# Editing an antibody Fv against a small zinc finger protein

The target is a bacterial small CPxCG-related zinc finger protein.

Target sequence: MSDMFEVDREIKNTYLKMSIGKNTCPKCNSIFEVSVFNDDFPNRENELVSCPYCSSLVGYVRTSGTVRSYKIN

Starting Fv, numbered sequentially along each chain: VH: EVQLVESGGGLVQPGRSLRLSCTASGFIFSDYNMDWVRQAPGKGLEWVAEILPKKINYHTEYAESVKGRFTISRDDSKSIVYLQMNSLRTEDTALYYCTRNPNYNKGSDDHYGMPVWGKGTTVTVSS VL: DIQMTQSPSSVSASVGDRVTITCRASQSISRNLNWYQQKPGKAPKLLIYKASNLDSGVPSRFSGSGSGTDFTLTISSLQPEDFASYFCQQALIIPFTFGGGTKVEME

Structure prediction before any mutation:
């Protein structure tokens, strides 16, 4: 039994899968940008995404890199 | 060898301006987010500002305490990041570090998990 | 902003001791936590990234653990060069906030 697989499953079941690029926050409806840095490894995990406008954890991106979210303007 | 060297610190009166520079070498500067972090005498670390690469339109972010007064910028051709500090206040007194942002993802072998900090440049804002 | 609460604020220890430092985030940051070492007059040095990964060249006596809100840095057998201050930092949400630090000093 591995806690990392359980964490990945909880994130997948709790948060909205998001894309690199523009996303709409399901909580506040703001449109924000998601970028991924250094996604060079096979060790992919469900990385959390926060909305830069309302600060809520709202999504995830599956990546081996780091996810950044930022305001469009 | 990866290096960051800050300069431009000094003693200034409140309300005045200073421009800090940070010269980078030993890595592909244009690929990295670059940050300023400061440390007031005897205090902890405070993140100040960040500028992202050209491919993300040089997006900038600021700590609330400096927003509207400080401007971060970069010159990728010279491998320099700048911090323009206007309307300086006594609470801005600190040792200012230039850092390569520790998003801590591996890009290539020479970049694996290793944020780089300069030695810092001292800013003293006093009457 | 995510508040990072670090404890203890200081530790008196001897060479060979096991030292444990904790850091708590005001909301979940998953594994997006870094640990830094800072010696007087020097810049911080990255020890651990993503909660548990040792940076290149960091001795194996350092380890990190945790996920979510509670994180631990452990020095399994303190060495003379380990007397320093240690800081955690969350790297999920701007502003990237730091813990208040823990000073590890000679008993």
């Amino acid at each position: 039994m591995s806690d990392m697989f359980e964490v990945d499953r909880e994130i997948k079941n709790t948060y909205l899968k998001m894309s690199i690029g523009k996303n709409t926050c399901p909580k506040c409806n703001s449109i924000f940008e998601v970028s991924v840095f250094n996604d060079d490894f096979p060790n992919r995990e469900n990385e959390l995404v926060s909305c830069p406008y309302c600060s809520s954890l709202v999504g995830y991106v599956r990546t081996s890199g780091t996810v950044r979210s930022y305001k469009i303007n | 060898e990866v290096q960051l060297v800050e300069s431009g610190g000094g003693l200034v009166q409140p309300g005045r301006s200073l421009r800090l520079s940070c010269t980078a070498s030993g890595f592909i500067f244009s690929d990295y987010n670059m940050d300023w972090v400061r440390q007031a005498p005897g205090k902890g670390l405070e993140w100040v500002a960040e500028i992202l690469p050209k491919k993300i339109n040089y997006h900038t972010e600021y700590a609330e305490s400096v927003k509207g007064r400080f401007t971060i910028s970069r010159d990728d051709s010279k491998s320099i990041v700048y911090l323009q500090m206007n309307s300086l206040r006594t609470e801005d007194t600190a040792l200012y570090y230039c850092t390569r942002n520790p998003n801590y993802n591996k890009g290539s072998d020479d970049h694996y998990g290793m944020p780089v900090w300069g030695k810092g440049t001292t800013v003293t804002v006093s009457s | 902003d995510i508040q990072m609460t670090q404890s203890p604020s200081s530790v008196s220890a001897s060479v060979g001791d096991r030292v444990t430092i904790t850091c708590r985030a005001s909301q979940s940051i998953s594994r997006n936590l870094n640990w830094y070492q800072q010696k007087p007059g020097k810049a911080p040095k990255l020890l651990i990234y993503k909660a548990s990964n040792l940076d290149s060249g960091v001795p194996s006596r350092f380890s990190g653990s945790g996920s979510g809100t509670d994180f631990t840095l452990t020095i399994s057998s303190l060495q003379p060069e380990d007397f320093a201050s240690y800081f955690c930092q969350q790297a999920l949400i701007i502003p990237f906030t730091f813990g208040g630090g823990t000073k590890v000093e000679m008993e």

Every structure and binding effect described here is a computational prediction, not a measurement.

## Heavy-chain Asp110Pro / light-chain Leu92Ile

These edits sit in CDR-H3 and CDR-L3. The starting design has no reliable pose, so the original contacts are unknown. Does the mutant outperform it at binding?

Prediction: Yes, it does, and it becomes the parent, the design on which further edits are made. Light-chain Ile92 rests against target Leu48 and makes a backbone hydrogen bond to target Ser50, while heavy-chain Pro110 grazes target Phe41. Isoleucine suits a hydrophobic neighbour and proline may stiffen its loop, so either could be responsible.

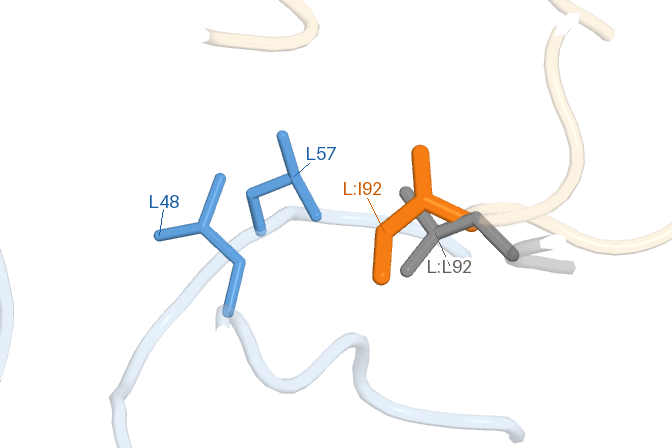
Light-chain Leu92Ile with target Leu48 and Leu57, showing the old side chain in gray, the new in orange and target residues in blue. Throughout, dashed lines are the polar contacts of just the one model drawn; the description keeps to bonds found in a majority of the models.

## Heavy-chain Gly107Ser

In CDR-H3, Gly107 only brushes target Phe41. Does serine improve binding?

Prediction: No, binding is about the same, and the parent stays. Serine finds no lasting contact, which suggests its hydroxyl adds little here.

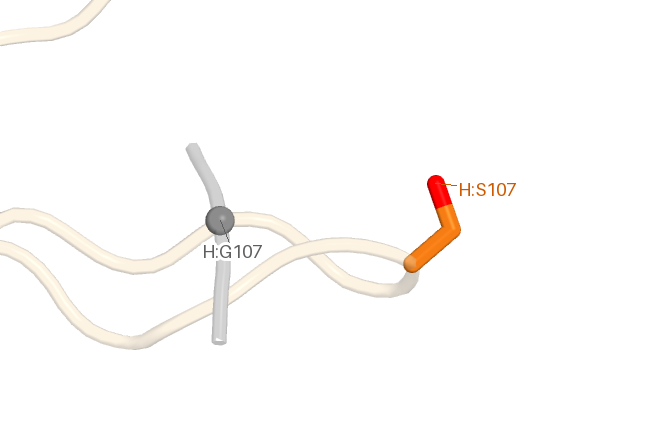
Heavy-chain Gly107Ser, with the parent overlaid on the mutant's pose and no target residue close enough to draw.

## Heavy-chain Tyr104Gln / light-chain Ile93Arg

Tyr104 in CDR-H3 lies against target Asn38, and Ile93 in CDR-L3 against target Leu57. What affinity change is expected?

Prediction: A large decrease, so neither edit is kept. The mutant cannot be placed reliably on the target. Losing an aromatic ring or putting a charge beside leucine could each be costly.

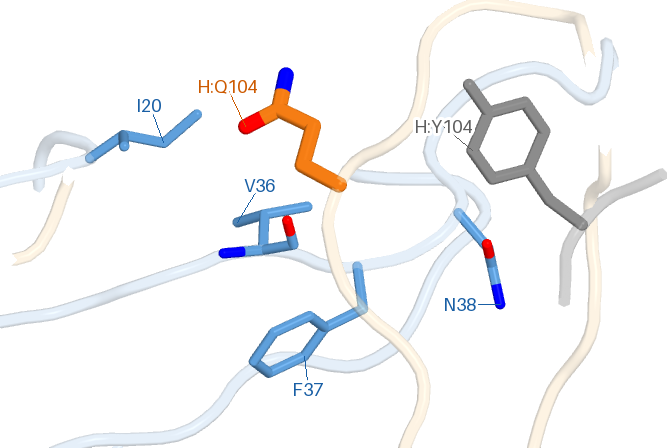
Heavy-chain Tyr104Gln with target Ile20, Val36, Phe37 and Asn38, the parent overlaid on the mutant's pose.

## Heavy-chain Ser108Trp / light-chain Lys50Gly

Ser108 in CDR-H3 skims target Phe41, while Lys50 in CDR-L2 forms salt bridges with target Glu45 and Glu47. Do these edits weaken or strengthen the grip?

Prediction: They weaken it and are dropped. No dependable pose emerges. Removing the glutamates' positive partner is a plausible cause, though the bulky tryptophan may contribute.

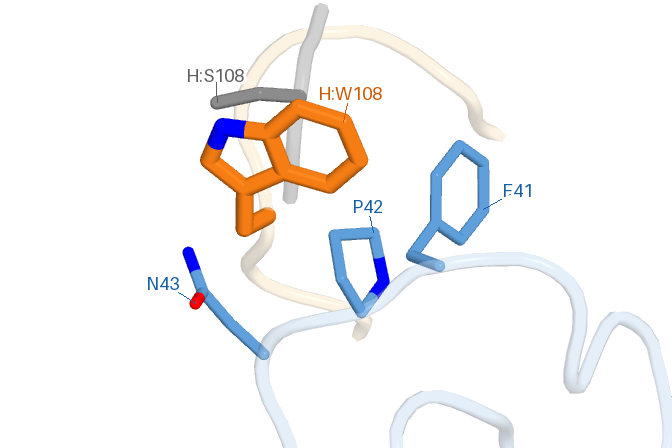
Heavy-chain Ser108Trp with target Phe41, Pro42 and Asn43.

## Heavy-chain Lys55Glu / light-chain Ile29Val

Lys55 in CDR-H2 leans on target Phe37, and Ile29 in CDR-L1 lightly contacts target Leu48 and Leu57. What happens to complex formation?

Prediction: It is disfavoured, and the parent stands. The mutant's pose is uncertain. Glutamate may cover the aromatic ring less well than lysine's long hydrocarbon stem, or valine may give its loop less support.

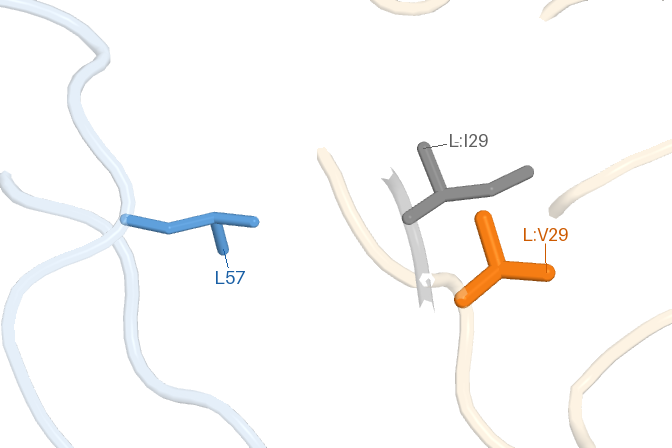
Light-chain Ile29Val with target Leu57.

## Light-chain Asn32Ile

Asn32 in CDR-L1 makes only glancing contact with target Glu47 and Leu48. How does isoleucine change affinity?

Prediction: It probably lowers it sharply, so asparagine stays. There is no trustworthy pose, and the faint original contacts do not explain so large a loss. A branched, nonpolar side chain may fit poorly beside the glutamate.

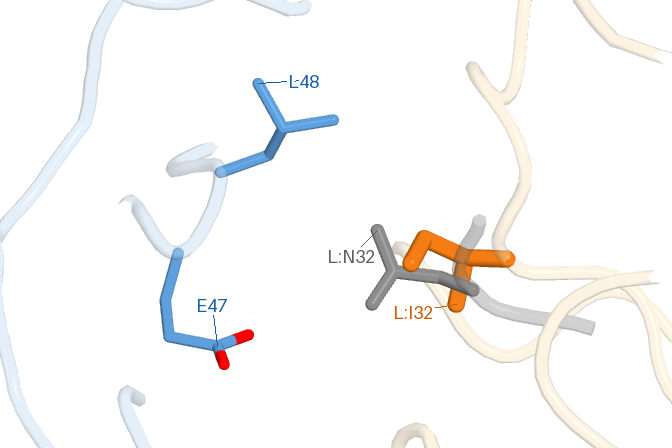
Light-chain Asn32Ile with target Glu47 and Leu48.

## Heavy-chain Asn33Leu

Asn33 in CDR-H1 just reaches target Phe37 and Arg68. Does the leucine mutant outperform the parent?

Prediction: Yes, and it becomes the new parent. Leu33 settles against target Arg68, and heavy-chain Ile56 gains contact with target Ser35. Leucine probably matches the hydrocarbon portion of arginine better than a polar amide does.

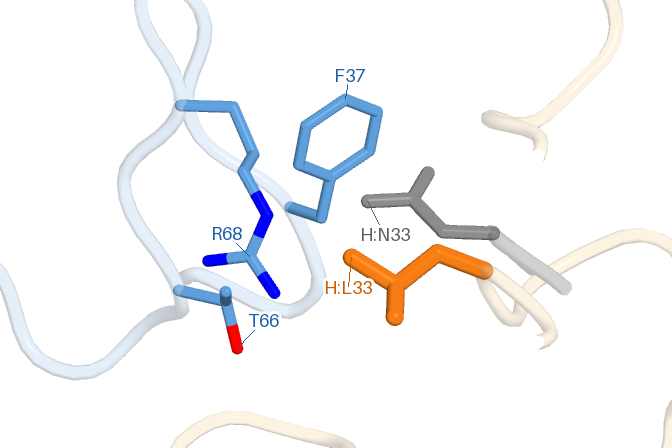
Heavy-chain Asn33Leu with target Phe37, Thr66 and Arg68.

## Heavy-chain Leu33Gly / light-chain Ile29Leu

Heavy-chain Leu33 rests on target Arg68, while light-chain Ile29 grazes target Leu48 and Leu57. Is this mutant an improvement?

Prediction: No, it is a large regression and is discarded. Gly33 has no stable contact, and Leu29 brushes only Leu48. The pose shifts: heavy-chain Leu52 and Pro53 lose their packing against target Phe37, as does heavy-chain Ile56 against target Ser35. New light-chain contacts, from Gln27 to the backbone of target Leu57 and from Ile93 to target Ser50, apparently cannot compensate. Leu33 may help seat CDR-H2, though the second edit clouds that reading.

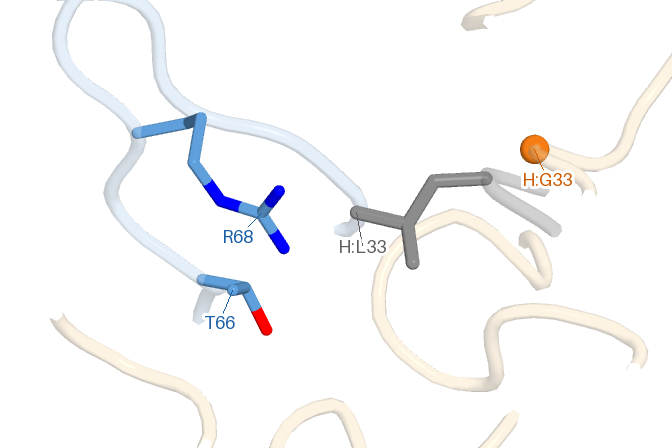
Heavy-chain Leu33Gly with target Thr66 and Arg68.

## Heavy-chain Lys106Asn / light-chain Ile93Val

Lys106 in CDR-H3 skims target Phe41 and Asn43, and light-chain Ile93 sits against target Ser55 and Leu57. What is the expected change in affinity?

Prediction: A large increase, and both edits are carried forward. Asn106 lies against Phe41, while Val93 keeps the Ser55 contact. Elsewhere in the heavy chain, Asn103 gains a backbone-to-backbone hydrogen bond with target Thr66, Tyr104 meets target Phe41, and Asn105 meets target Asn43. One or both of the shorter side chains may let CDR-H3 sit more snugly.

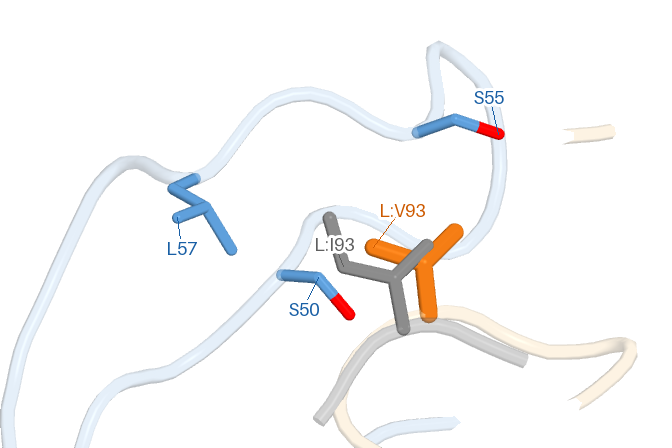
Light-chain Ile93Val with target Ser50, Ser55 and Leu57.

## Heavy-chain Leu33Tyr / light-chain Ile29Leu

Heavy-chain Leu33 now nestles among target Phe37, Thr66 and Arg68, and light-chain Ile29 brushes target Leu57. Does this pair tighten or loosen the grip?

Prediction: It loosens it greatly, and the parent remains. No reliable pose is found. Tyrosine may be too large for the space, but Ile29Leu, present in another poor mutant, is also suspect.

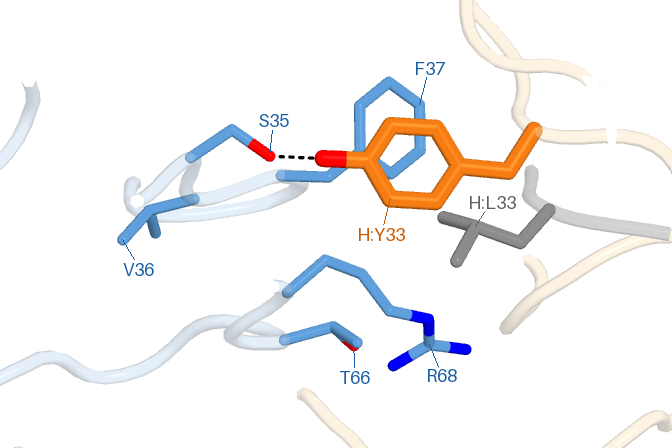
Heavy-chain Leu33Tyr with target Ser35, Val36, Phe37, Thr66 and Arg68.

## Light-chain Asn53Glu/Ile92Leu

Asn53 in CDR-L2 has no persistent target contact. Ile92 touches target Leu48 and Leu57 and makes a backbone hydrogen bond to target Ser50. How does complex formation respond?

Prediction: It is strongly disfavoured, so both edits are dropped. The binding geometry is unresolved. Isoleucine's branching may fit the target leucines better, or the added negative charge may repel target Glu45 and Glu47, which the same loop engages.

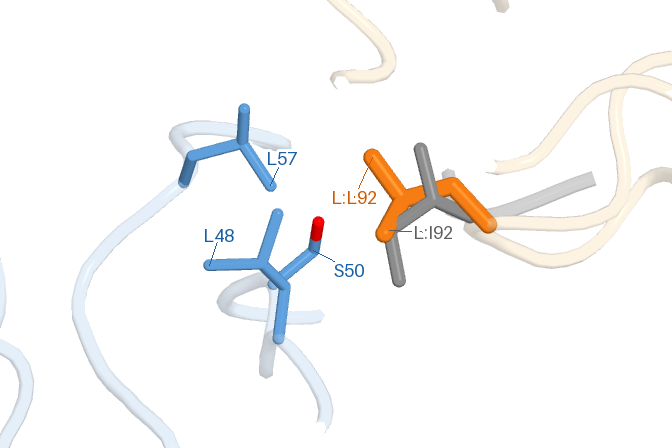
Light-chain Ile92Leu with target Leu48, Ser50 and Leu57.

## Heavy-chain Tyr104Ser/Tyr112Gln

In CDR-H3, Tyr104 lies against target Phe41 and Tyr112 hydrogen-bonds to target Glu47. How does replacing both change affinity?

Prediction: It probably lowers it steeply, so the tyrosines stay. Both replacements merely graze those partners, likely for lack of reach. The pose moves, and although light-chain Val93 gains target Leu57, heavy-chain Asn103 and Asn105 lose their holds on target Thr66 and Asn43.

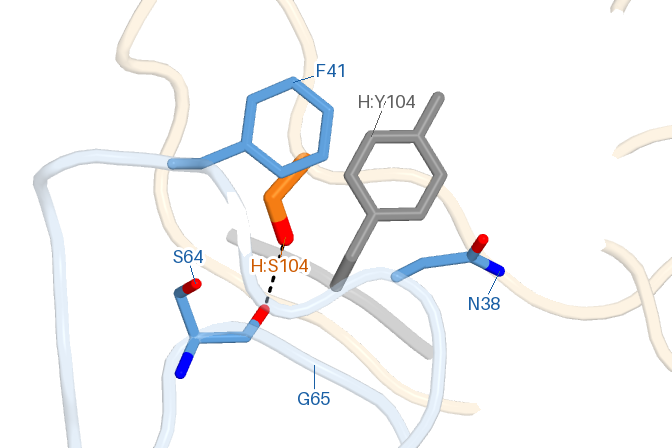
Heavy-chain Tyr104Ser with target Asn38, Phe41, Ser64 and Gly65.

## Heavy-chain Asn106Gly

Asn106 rests against target Phe41. Does the glycine mutant bind better than the parent?

Prediction: No, it underperforms by a wide margin and is set aside. Gly106 makes no lasting contact, and the pose shifts. Again light-chain Val93 picks up target Leu57 while CDR-H3 loses its links to target Thr66 and Asn43. Asparagine probably supplies both packing and a loop shape that flexible glycine cannot hold.

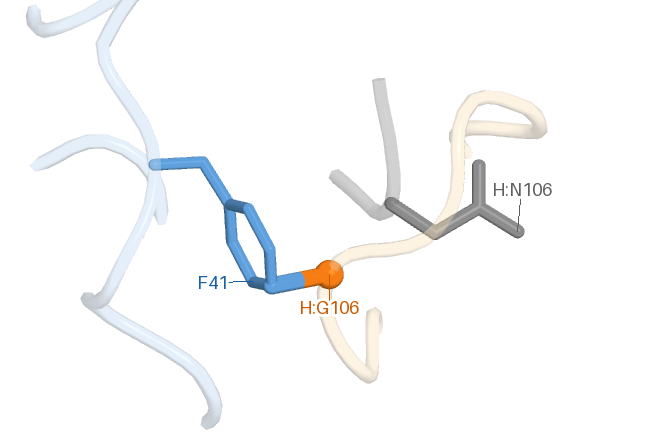
Heavy-chain Asn106Gly with target Phe41, the parent overlaid on the mutant's pose.

## Heavy-chain Asn105Ser / light-chain Arg31Ile

Heavy-chain Asn105 contacts target Asn43, hydrogen-bonds to target Glu45 and pairs backbones with target Ser64. Arg31 in CDR-L1 touches target Val7 and forms a salt bridge with target Glu10. Do the edits improve binding?

Prediction: No, binding regresses, and the parent is retained. Ser105 has no steady partner. Ile31 lies against target Met4 and Val7, and heavy-chain Leu52 gains target Tyr70, but this packing seems not to repay the lost polar bonds.

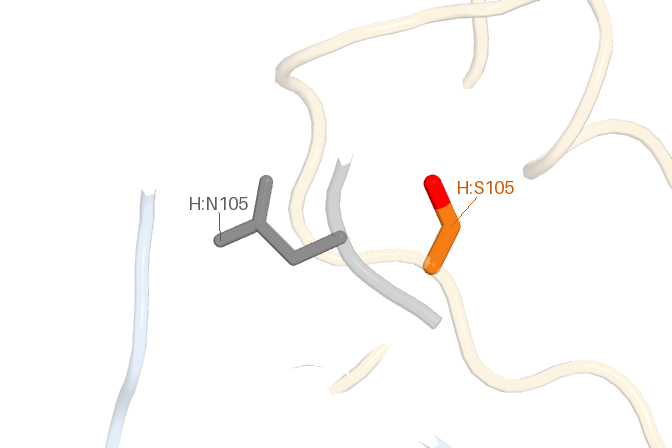
Heavy-chain Asn105Ser, with the parent overlaid on the mutant's pose and no target residue near enough to draw.

## Heavy-chain Gly107Ser in the current parent

Gly107 now lightly contacts target Asn43. What affinity change is expected from serine here?

Prediction: A large decrease, so glycine stays. Ser107 brushes target Phe41, while heavy-chain Asn103 loses its hydrogen bonds to target Thr66 and heavy-chain Asn105 its packing against Asn43. The edit was neutral earlier, suggesting that the loop's present fit needs glycine's backbone freedom.

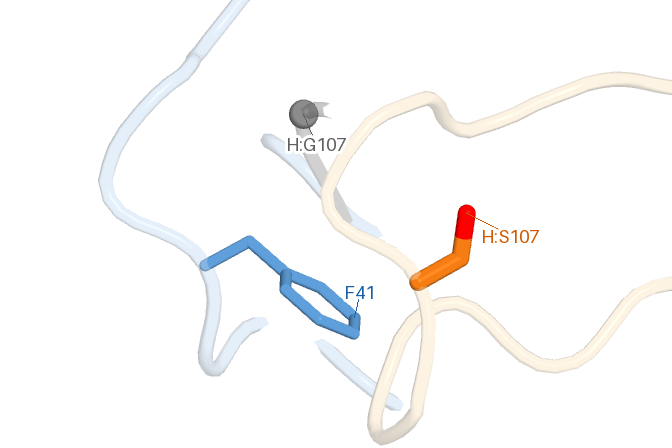
Heavy-chain Gly107Ser with target Phe41, the parent overlaid on the mutant's pose.

## Heavy-chain Leu33Trp/Glu50Asp

Leu33 contacts target Phe37, Thr66 and Arg68, and Glu50 in CDR-H2 forms a salt bridge with that arginine. Is the mutant's grip weaker or stronger?

Prediction: Much weaker, and neither edit is kept. Asp50 preserves the bridge, and Trp33 keeps Phe37 and Arg68 but not Thr66. The binder shifts, gaining contacts with target Met4, Phe41 and Leu57 but losing the CDR-H3 links to target Thr66 and Asn43. Tryptophan's bulk or aspartate's shorter reach may force the move.

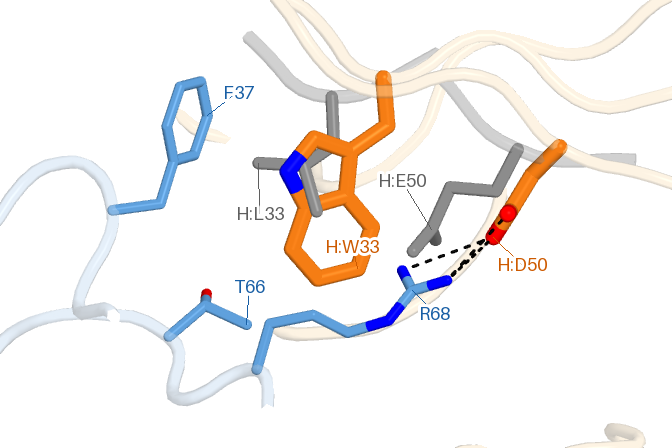
Heavy-chain Leu33Trp/Glu50Asp with target Phe37, Thr66 and Arg68.

## The final design

The best design carries heavy-chain Asn33Leu/Lys106Asn/Asp110Pro and light-chain Leu92Ile/Ile93Val. It is predicted to bind far better than the start, with moderate confidence in the modelled interface.

Final sequence: VH: EVQLVESGGGLVQPGRSLRLSCTASGFIFSDYLMDWVRQAPGKGLEWVAEILPKKINYHTEYAESVKGRFTISRDDSKSIVYLQMNSLRTEDTALYYCTRNPNYNNGSDPHYGMPVWGKGTTVTVSS VL: DIQMTQSPSSVSASVGDRVTITCRASQSISRNLNWYQQKPGKAPKLLIYKASNLDSGVPSRFSGSGSGTDFTLTISSLQPEDFASYFCQQAIVIPFTFGGGTKVEME

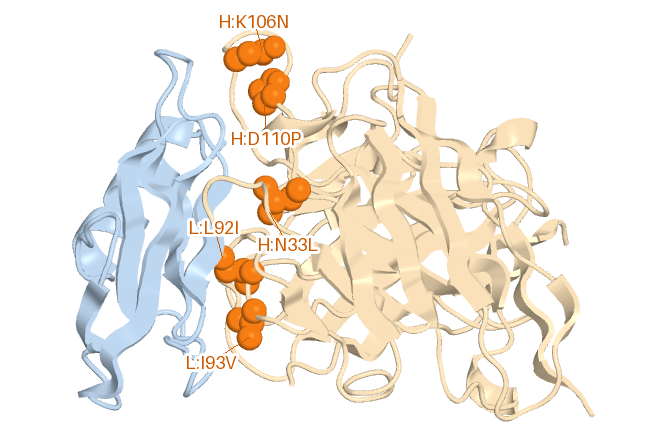
The final complex, with the target pale blue, the binder pale orange and side chains that differ from the start as orange spheres.

## What this target wants from a binder

The predictions favour medium-sized nonpolar side chains at two patches. Heavy-chain Leu33, Leu52, Pro53 and Ile56 gather around target Phe37, while light-chain Ile92 and Val93 cover target Leu48, Leu57 and Ser55.

The favoured design also matches charges: heavy-chain Glu50 with target Arg68, light-chain Lys50 with target Glu45 and Glu47, and light-chain Arg31 with target Glu10.

In CDR-H3, the predictions favour aromatic Tyr104 and compact Asn106 against target Phe41, with glycine at 107. Heavy-chain Asn103, Asn105 and Tyr112 supply hydrogen bonds to target Thr66, Ser64, Glu45 and Glu47.

Single edits argue against isoleucine at light-chain 32, glycine at heavy-chain 106 and, once the loop is seated, serine at heavy-chain 107. Paired edits caution, less conclusively, against glycine or large aromatics at heavy-chain 33, trimming the CDR-H3 tyrosines and removing salt bridges. Above all, the predictions favour keeping CDR-H3 on target Thr66 and Asn43: every mutant modelled as losing those links fares far worse.